The target is Gp21 from Enquatrovirus: MKVNVLRRKKVPFFQINCGSCFQHDDDYYMKCSYQSKEHFYGVNLQTGHLFTFDNNDFVYPVTLEACIPDPLNK

The starting antibody Fv, with its heavy chain (HC) and light chain (LC) each numbered sequentially, is: VH: EVQLVESGGGLVQPDGSLRLSCAVSGYSINSNSWWNWIRQTPGKGLEWVASVYSNGYAYYNPSVKGRITISRDGSKNTFYLQMNSLRAEDTAVYYCAKVGDESYYWYFDVWGQGTLVTVSS VL: DIQLTQSPSSLSASVGDRVTITCRASKSVTYDDDNFLNWYQQKPGRAPKLLIYAASDLESGVPSRFSGSGSGTDFTLTISSLQPEDFATYYCQQSFSYPLTFGQGTKVEIK

Co-folded model of the target and the binder:
């Protein structure tokens, strides 16, 4: 019997699309479209802090969805 | 069918400039994909040069940084390679290529036919 | 930068032969079970054509006689029964590390 287990995969940071989200060290980030001469950035979605990433840092790509809470579901 | 067609190659003098164009059909360059230039010489083989994302965000091979600019024009469905301060080692066939849509493995699934750039010595 | 070294640089083979080409990376191009290594075929005067991505996944429309294997630093492209249209140069390429790099190529000549 062949069993296939789907697993989360990591990719190097440079492969993440601008505006796409990733997880690194238990925090969630978005790859920023801003780049400086020598630095590449992600914003921590929980704190709003801007962090630098090495293009070769391995991160988990994630699909995140922001929701406005349903007022009827309070 | 996605097609990429390079143009703008030719003979240039050392320290000159040249702008290559890659016209894309059958696919929007505004889509979530990376658009690339890759060059080929008999001595060095295939070398990745630069990538641009739909929003203009760019990556460059360190070997060409400072002399080369990749850019895009979504209204013409075309992306470009501006090369300045050309040297003999820039002589190559230049291909444009697209990164595959569903993979984070950054493979190049569609290529143009190539355009030859010759820097005279 | 990750250097990719292919072996052999060239070979001659007869139609029907099994052909094996290797690609050795200067550093691992594998994270867990994911291999960031791709294979291309280039015929004379033509652009490269993707054959295999992620070391072993066959691109749509590529004949099943092509297969890929390996992990870490050592990868293999195999043509199980060489056909006349397989006369070409084959390249490996890694996307594990920025900047992207290609192997120097393996030229396959058919007798």
């Amino acid at each position: 019997m062949k069993v296939n287990v789907l697993r989360r995969k990591k990719v190097p940071f440079f492969q993440i699309n601008c505006g796409s989200c990733f997880q690194h060290d238990d925090d969630y980030y978005m790859k920023c479209s801003y780049q400086s001469k020598e630095h590449f950035y992600g914003v921590n979605l929980q704190t709003g802090h801007l962090f630098t990433f090495d293009n070769n840092d391995f991160v988990y790509p994630v699909t995140l969805e922001a929701c406005i809470p349903d007022p009827l579901n309070k | 069918e996605v097609q990429l067609v390079e143009s703008g190659g030719g003979l240039v003098q050392p320290d000159g400039s040249l702008r290559l164009s890659c016209a894309v059909s059958g696919y929007s360059i505004n889509s979530n994909s990376w658009w690339n230039w890759i060059r080929q010489t008999p001595g060095k083989g295939l070398e990745w040069v630069a990538s641009v994302y739909s929003n203009g965000y760019a990556y460059y091979n360190p070997s060409v940084k400072g002399r080369i600019t990749i850019s895009r024009d979504g209204s013409k469905n075309t992306f470009y390679l501006q090369m300045n301060s050309l040297r003999a080692e820039d002589t190559a066939v230049y291909y444009c290529a697209k990164v595959g849509d569903e993979s984070y493995y950054w493979y190049f699934d569609v290529w143009g036919q190539g355009t030859l750039v010759t820097v005279s010595s | 930068d990750i250097q990719l070294t292919q072996s052999p640089s060239s070979l001659s083979a007869s139609v029907g032969d099994r052909v094996t080409i290797t690609c050795r990376a200067s550093k691992s191009v594998t994270y867990d079970d994911d291999n960031f290594l791709n294979w291309y075929q280039q015929k004379p005067g033509r652009a490269p054509k993707l054959l295999i991505y992620a070391a072993s996944d066959l691109e749509s429309g590529v004949p099943s006689r092509f297969s890929g294997s390996g992990s870490g630093t050592d990868f293999t492209l195999t043509i199980s029964s060489l056909q006349p249209e397989d006369f070409a140069t084959y390249y490996c390429q890694q996307s594990f590390s920025y900047p992207l790099t290609f192997g120097q190529g393996t030229k396959v000549e058919i007798k």

All structures and outcomes here come from computational prediction, not from measurement.

The first step makes LC Tyr31→Gln and LC Asp34→Arg, and predicted association is favored over the starting design. Gln31 keeps the tyrosine's packing against target Lys10 and Phe58 but loses its hydrogen bond. Arg34 gives up a salt bridge to target Arg7 and puts a positive charge beside target Lys9. Both look costly, but LC Asp32 now touches that lysine and hydrogen-bonds to the target's Lys10 backbone, which may compensate. This design becomes the baseline.

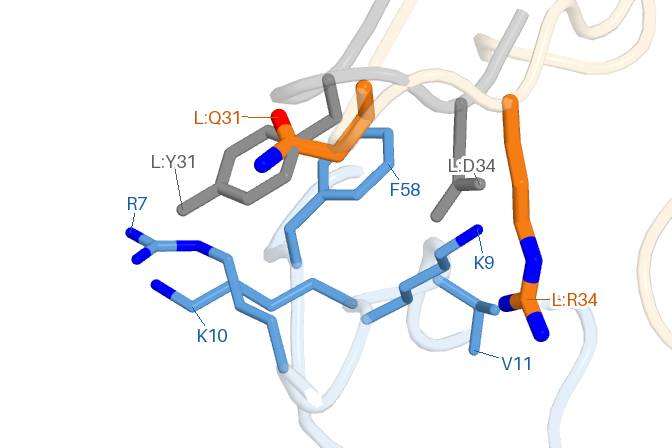
LC Tyr31→Gln and Asp34→Arg near target Arg7, Lys9, Lys10 and Phe58, with old side chains gray, new ones orange and target residues blue. The close-ups each come from a single predicted structure, whose polar contacts are dashed; the description keeps to bonds found in a majority of the models.

For HC Tyr57→Arg, HC Trp106→Tyr and LC Tyr98→Phe, predicted binding deteriorates sharply, and no reliable complex emerges. Arginine could be repelled by target Lys31, which Tyr57 rests against, while shrinking Trp106 could uncover target Phe14 and Gln15. The three effects cannot be separated, and the baseline stays.

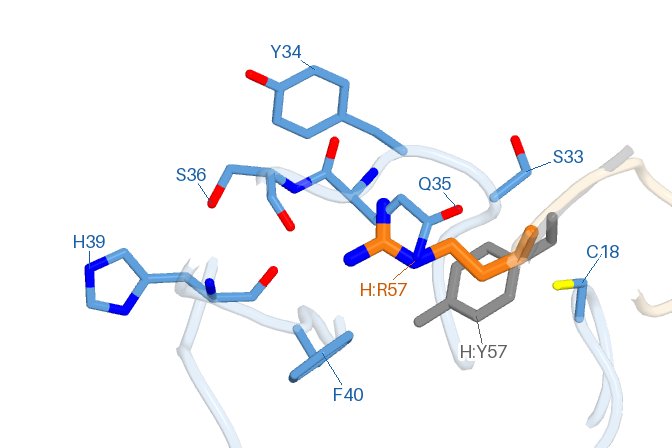
HC Tyr57→Arg, overlaid on the earlier pose, near target Cys18, Ser33 and Gln35.

The sequence containing HC Tyr57→Phe and HC Ala58→Thr is predicted to bind more tightly. Phe57 retains the contacts with target Cys18, Lys31, Ser33 and Gln35 and adds target Phe40, suggesting that a wholly nonpolar ring suits this patch. Thr58 preserves the backbone hydrogen bond to target Gln35. Both substitutions join the baseline.

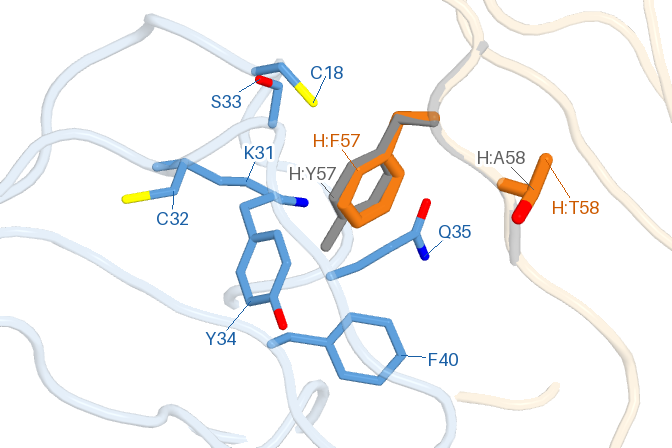
HC Tyr57→Phe and Ala58→Thr beside target Cys18, Lys31, Gln35 and Phe40.

The variant with HC Tyr104→Asp and LC Tyr98→Leu is modelled as a severely compromised binder and is dropped. Its placement is uncertain, leaving only the old contacts as clues. Tyr104 lies against target Val11, Gln15 and Pro61, a largely nonpolar surface that probably suits a carboxylate poorly, while Tyr98 covers target Phe14 and Asn55.

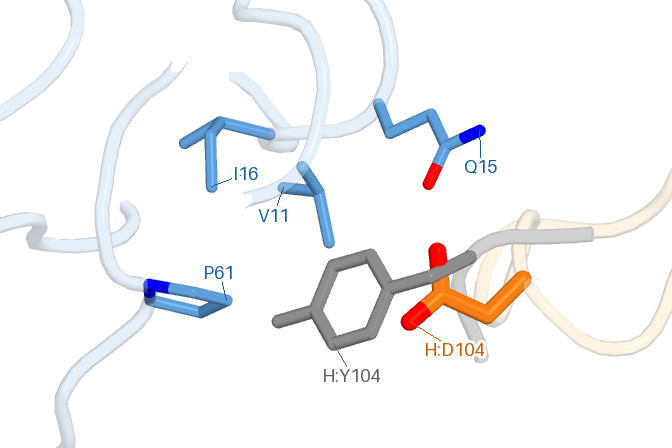
HC Tyr104→Asp with target Val11, Gln15 and Pro61.

Together, HC Tyr59→Glu, HC Tyr104→Val and LC Asp32→Glu greatly weaken the predicted interaction, giving no dependable structure, and are discarded. Tyr59 has much to lose: it packs against target Phe14, Phe40 and Asn55 and hydrogen-bonds to target Lys31 and Asn55. Removing the Tyr104 ring or lengthening Asp32 may add to the damage.

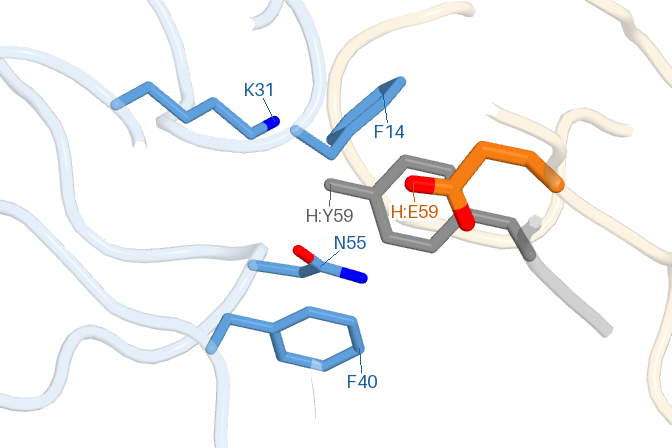
HC Tyr59→Glu among target Phe14, Lys31, Phe40 and Asn55.

With HC Tyr105→Ser and LC Arg34→Ser, predicted association is on par with the baseline. HC 105 bonds to target Gln15 through its own backbone, which serine can do equally well. Ser34 removes the like charge beside target Lys9, but LC Asp32 loses its contacts, perhaps cancelling any benefit. The baseline is unchanged.

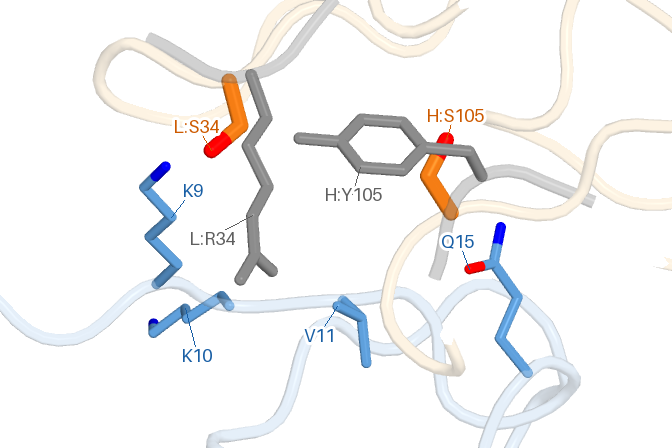
HC Tyr105→Ser and LC Arg34→Ser near target Lys9, Lys10 and Gln15.

The takeaway for HC Tyr53→Glu with LC Ser97→Ile is that computed binding deteriorates greatly. Glu53 still touches target Asn17 and Cys18, even adding a hydrogen bond to the latter's backbone, though HC Asn55 loses contact there. Ile97 trades a hydrogen bond to target Asn56 for packing. These small shifts hardly explain the drop; stripping water from the glutamate is one possible cost. Neither is kept.

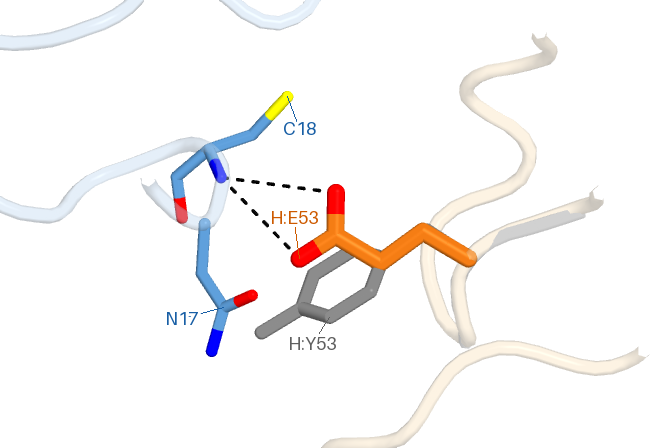
HC Tyr53→Glu beside target Asn17 and Cys18.

The sequence containing LC Asp32→Lys and LC Ser95→Asn is expected to bind far more loosely, with no trustworthy placement, and is set aside. Lysine would bring positive charge to target Lys9 and Lys10, where aspartate is complementary. Ser95 bonds to target Gln15 through its backbone, an arrangement that a larger side chain might disturb.

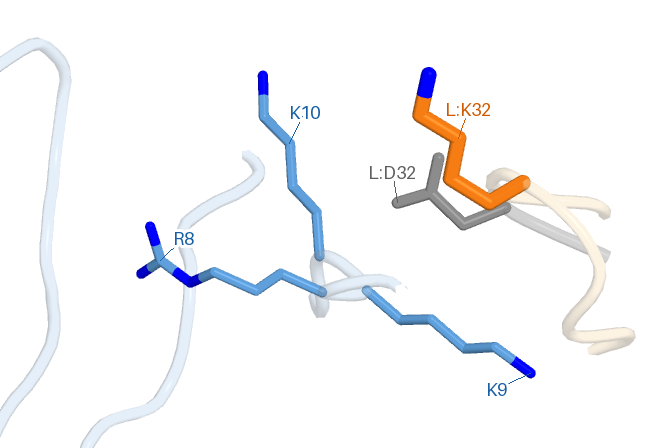
LC Asp32→Lys, overlaid on the earlier pose, near target Arg8, Lys9 and Lys10.

Combining HC Tyr59→Gln, LC Phe36→Ile and LC Tyr98→Phe gives a much poorer predicted binder with no settled orientation. Two rings disappear at once: Tyr59 from target Phe14 and Phe40, and Phe36 from target Val11, Pro12 and Gln15. Lost aromatic packing is a plausible cause, though the missing Tyr98 hydroxyl cannot be excluded. The baseline stands.

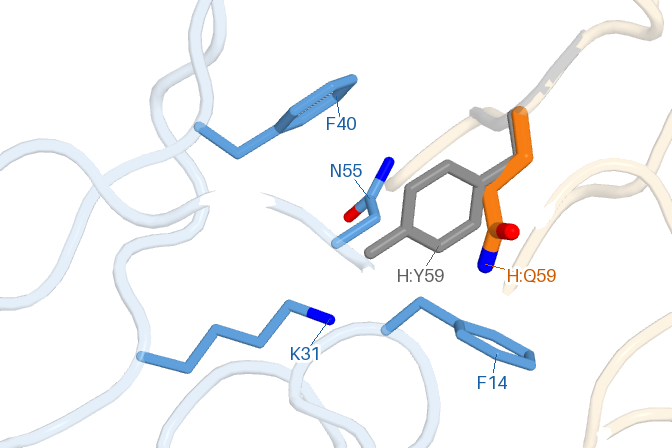
HC Tyr59→Gln, overlaid on the earlier pose, with target Phe14, Lys31, Phe40 and Asn55.

The thing to know about HC Tyr53→Phe with LC Asp32→Asn is that the pair greatly weakens the predicted interaction. Both look conservative, yet the complex cannot be placed reliably. Tyr53 makes no hydrogen bond to the target, so suspicion leans toward the loss of Asp32's charge beside target Lys9 and Lys10. Both are dropped.

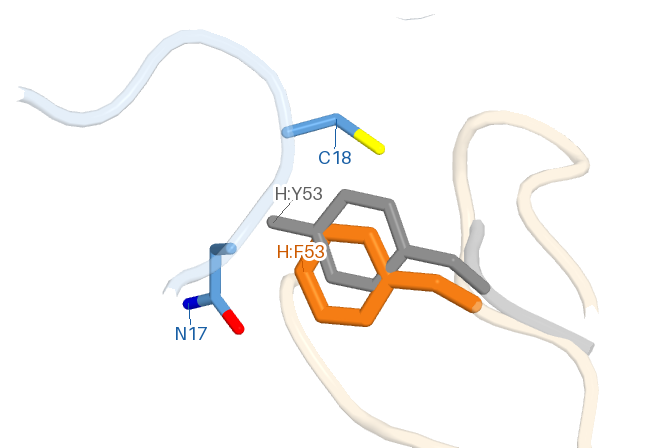
HC Tyr53→Phe, overlaid on the earlier pose, beside target Asn17 and Cys18.

For the binder carrying LC Phe36→Trp and LC Tyr98→Asn, predicted association is strongly disfavored, and no credible complex forms in the model. Tryptophan may be too bulky against target Val11 and Pro12, while asparagine would offer target Phe14 little nonpolar surface. Neither is carried forward.

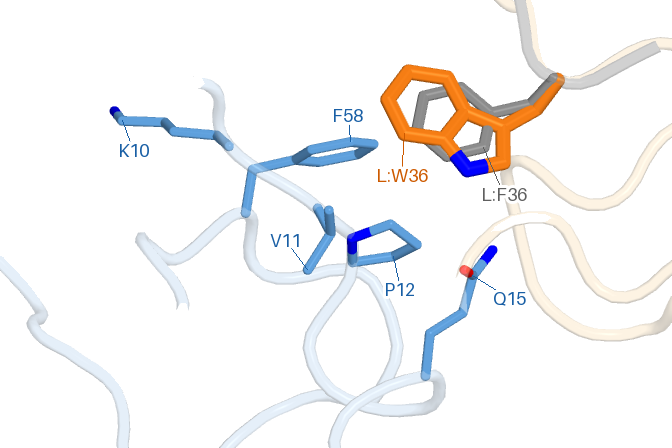
LC Phe36→Trp, overlaid on the earlier pose, near target Val11, Pro12 and Gln15.

With HC Ser103→Thr, LC Arg34→Ser and LC Tyr98→Leu, predicted binding improves, and all three enter the baseline. Thr103 makes no lasting target contact. Leu98 keeps the packing against target Phe14 and Asn55 and the backbone bond to target Asn56, which points to HC Tyr104→Asp as the likelier problem in their earlier pairing. Ser34 again removes the charge near target Lys9, this time with LC Asp32's contacts intact. That may outweigh the hydrogen bonds lost from HC Tyr59 to target Asn55 and from LC Ser97 to target Asn56, though no substitution can be credited alone.

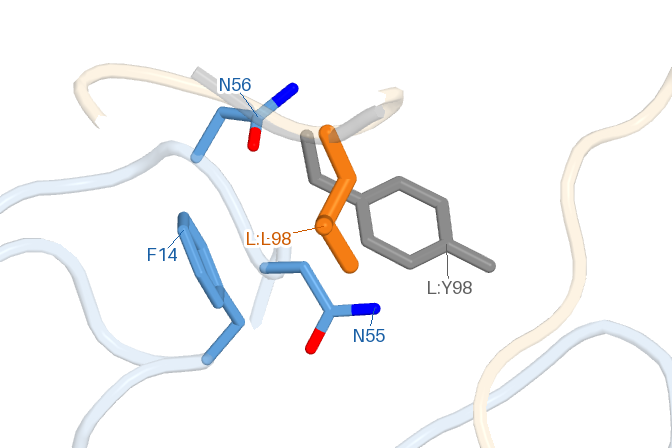
LC Tyr98→Leu with target Phe14, Asn55 and Asn56.

The sequence containing HC Asn55→Ser and LC Leu98→Lys is predicted to bind more loosely. Ser55 only grazes target Cys18, where asparagine makes firmer contact. Lys98 keeps leucine's contacts, and the two hydrogen bonds just lost return, but a charge beside target Phe14 may cost more than they repay. The baseline remains.

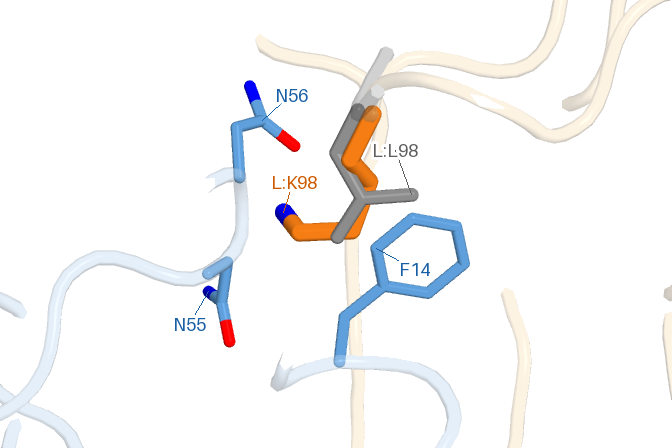
LC Leu98→Lys beside target Phe14, Asn55 and Asn56.

The variant with HC Phe57→Asn and LC Asp32→Asn is modelled as a much weaker binder and is discarded. Asn57 gains hydrogen bonds to target Ser33 and Gln35 but leaves target Lys31 and Phe40, and HC Thr58 loses a bond to target Gln35. Asn32 no longer holds target Lys9 or the Lys10 backbone. The new polar contacts apparently cannot cover these losses.

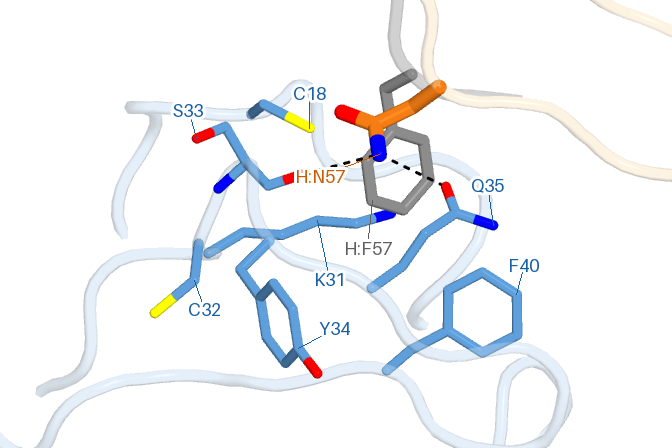
HC Phe57→Asn among target Cys18, Lys31, Ser33, Gln35 and Phe40.

HC Asn55→Leu with LC Ser97→Ala leaves the predicted interaction about the same, so the baseline holds. Ala97 touches target Asn56 as serine does, while Leu55 only brushes target Cys18. That contact thus seems dispensable, which hints that LC Leu98→Lys drives the earlier decline.

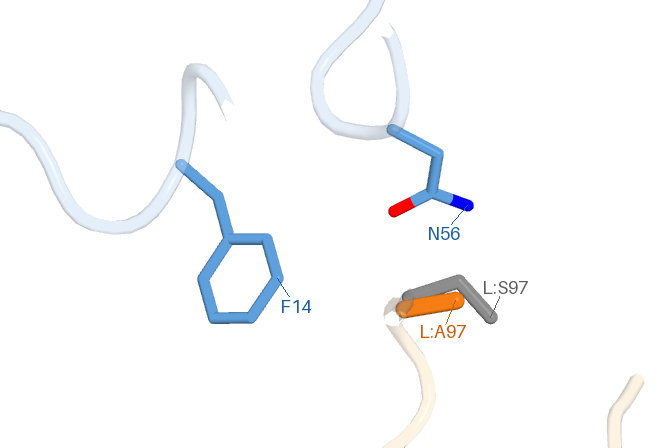
LC Ser97→Ala near target Phe14 and Asn56.

For HC Tyr104→Leu with LC Phe96→Met, computed association is disfavored relative to the baseline. Met96 still meets target Phe58, but Leu104 reaches only target Val11, giving up Gln15 and Pro61. Nonpolar character alone seems insufficient without the ring's reach. Neither is adopted.

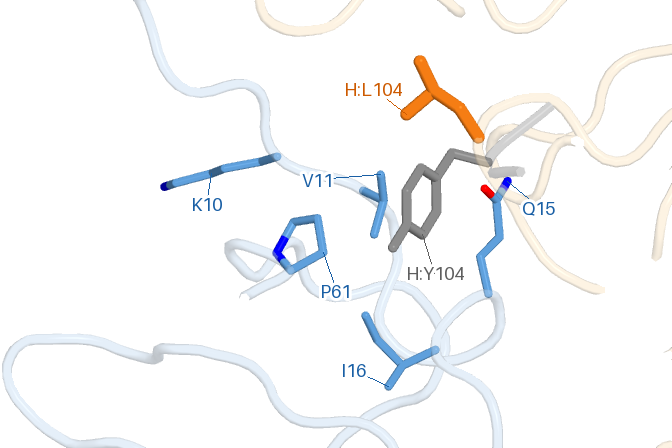
HC Tyr104→Leu with target Val11, Gln15 and Pro61.

For HC Tyr53→Trp and LC Ser95→Ala, predicted binding holds steady. Tryptophan covers target Asn17 and Cys18 as tyrosine does, and Ala95 keeps the backbone bond to target Gln15, which needs no hydroxyl. The baseline is retained.

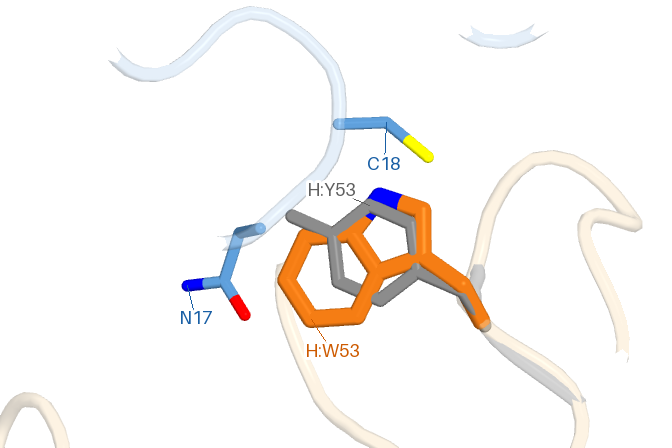
HC Tyr53→Trp beside target Asn17 and Cys18.

The best design carries HC Tyr57→Phe, Ala58→Thr and Ser103→Thr with LC Tyr31→Gln, Asp34→Ser and Tyr98→Leu. It has a confidently modelled interface and is predicted to bind far better than the start: VH: EVQLVESGGGLVQPDGSLRLSCAVSGYSINSNSWWNWIRQTPGKGLEWVASVYSNGFTYYNPSVKGRITISRDGSKNTFYLQMNSLRAEDTAVYYCAKVGDETYYWYFDVWGQGTLVTVSS VL: DIQLTQSPSSLSASVGDRVTITCRASKSVTQDDSNFLNWYQQKPGRAPKLLIYAASDLESGVPSRFSGSGSGTDFTLTISSLQPEDFATYYCQQSFSLPLTFGQGTKVEIK

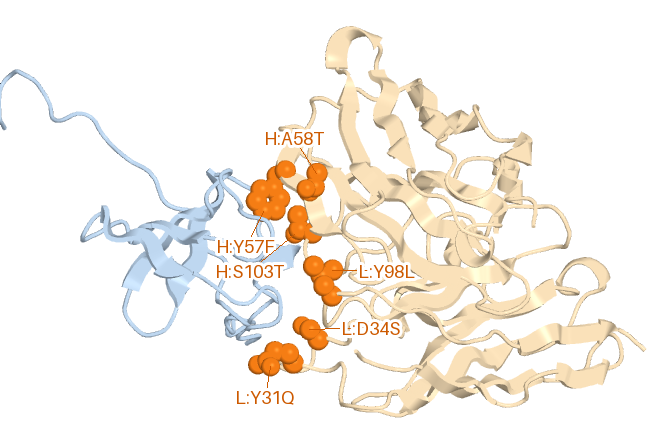
The final complex, with the target pale blue, the binder pale orange and side chains that differ from the start as orange spheres.

The predictions favor aromatic rings at the center of this interface: phenylalanine at HC 57 against target Cys18 and Phe40, tyrosine at HC 59 against target Phe14 and Lys31, and tyrosine at HC 104 spanning target Val11 and Pro61. HC 53 accepts tyrosine or tryptophan, and leucine suffices at LC 98 beside target Phe14. HC Trp106 and LC Phe36 seem worth preserving. Near the target's Lys9 and Lys10, the favored arrangement is aspartate at LC 32 with a small neutral residue at LC 34. There is more freedom at HC 55 and LC 97, and small side chains serve at HC 105 and LC 95, which bond through their backbones.

The predictions disfavor charged or small polar replacements for the central rings, lysine or asparagine at LC 98, and every tested replacement of LC Asp32. Because substitutions always come in combination here, each preference is an inference, but together they favor preserving broad packing over adding hydrogen bonds.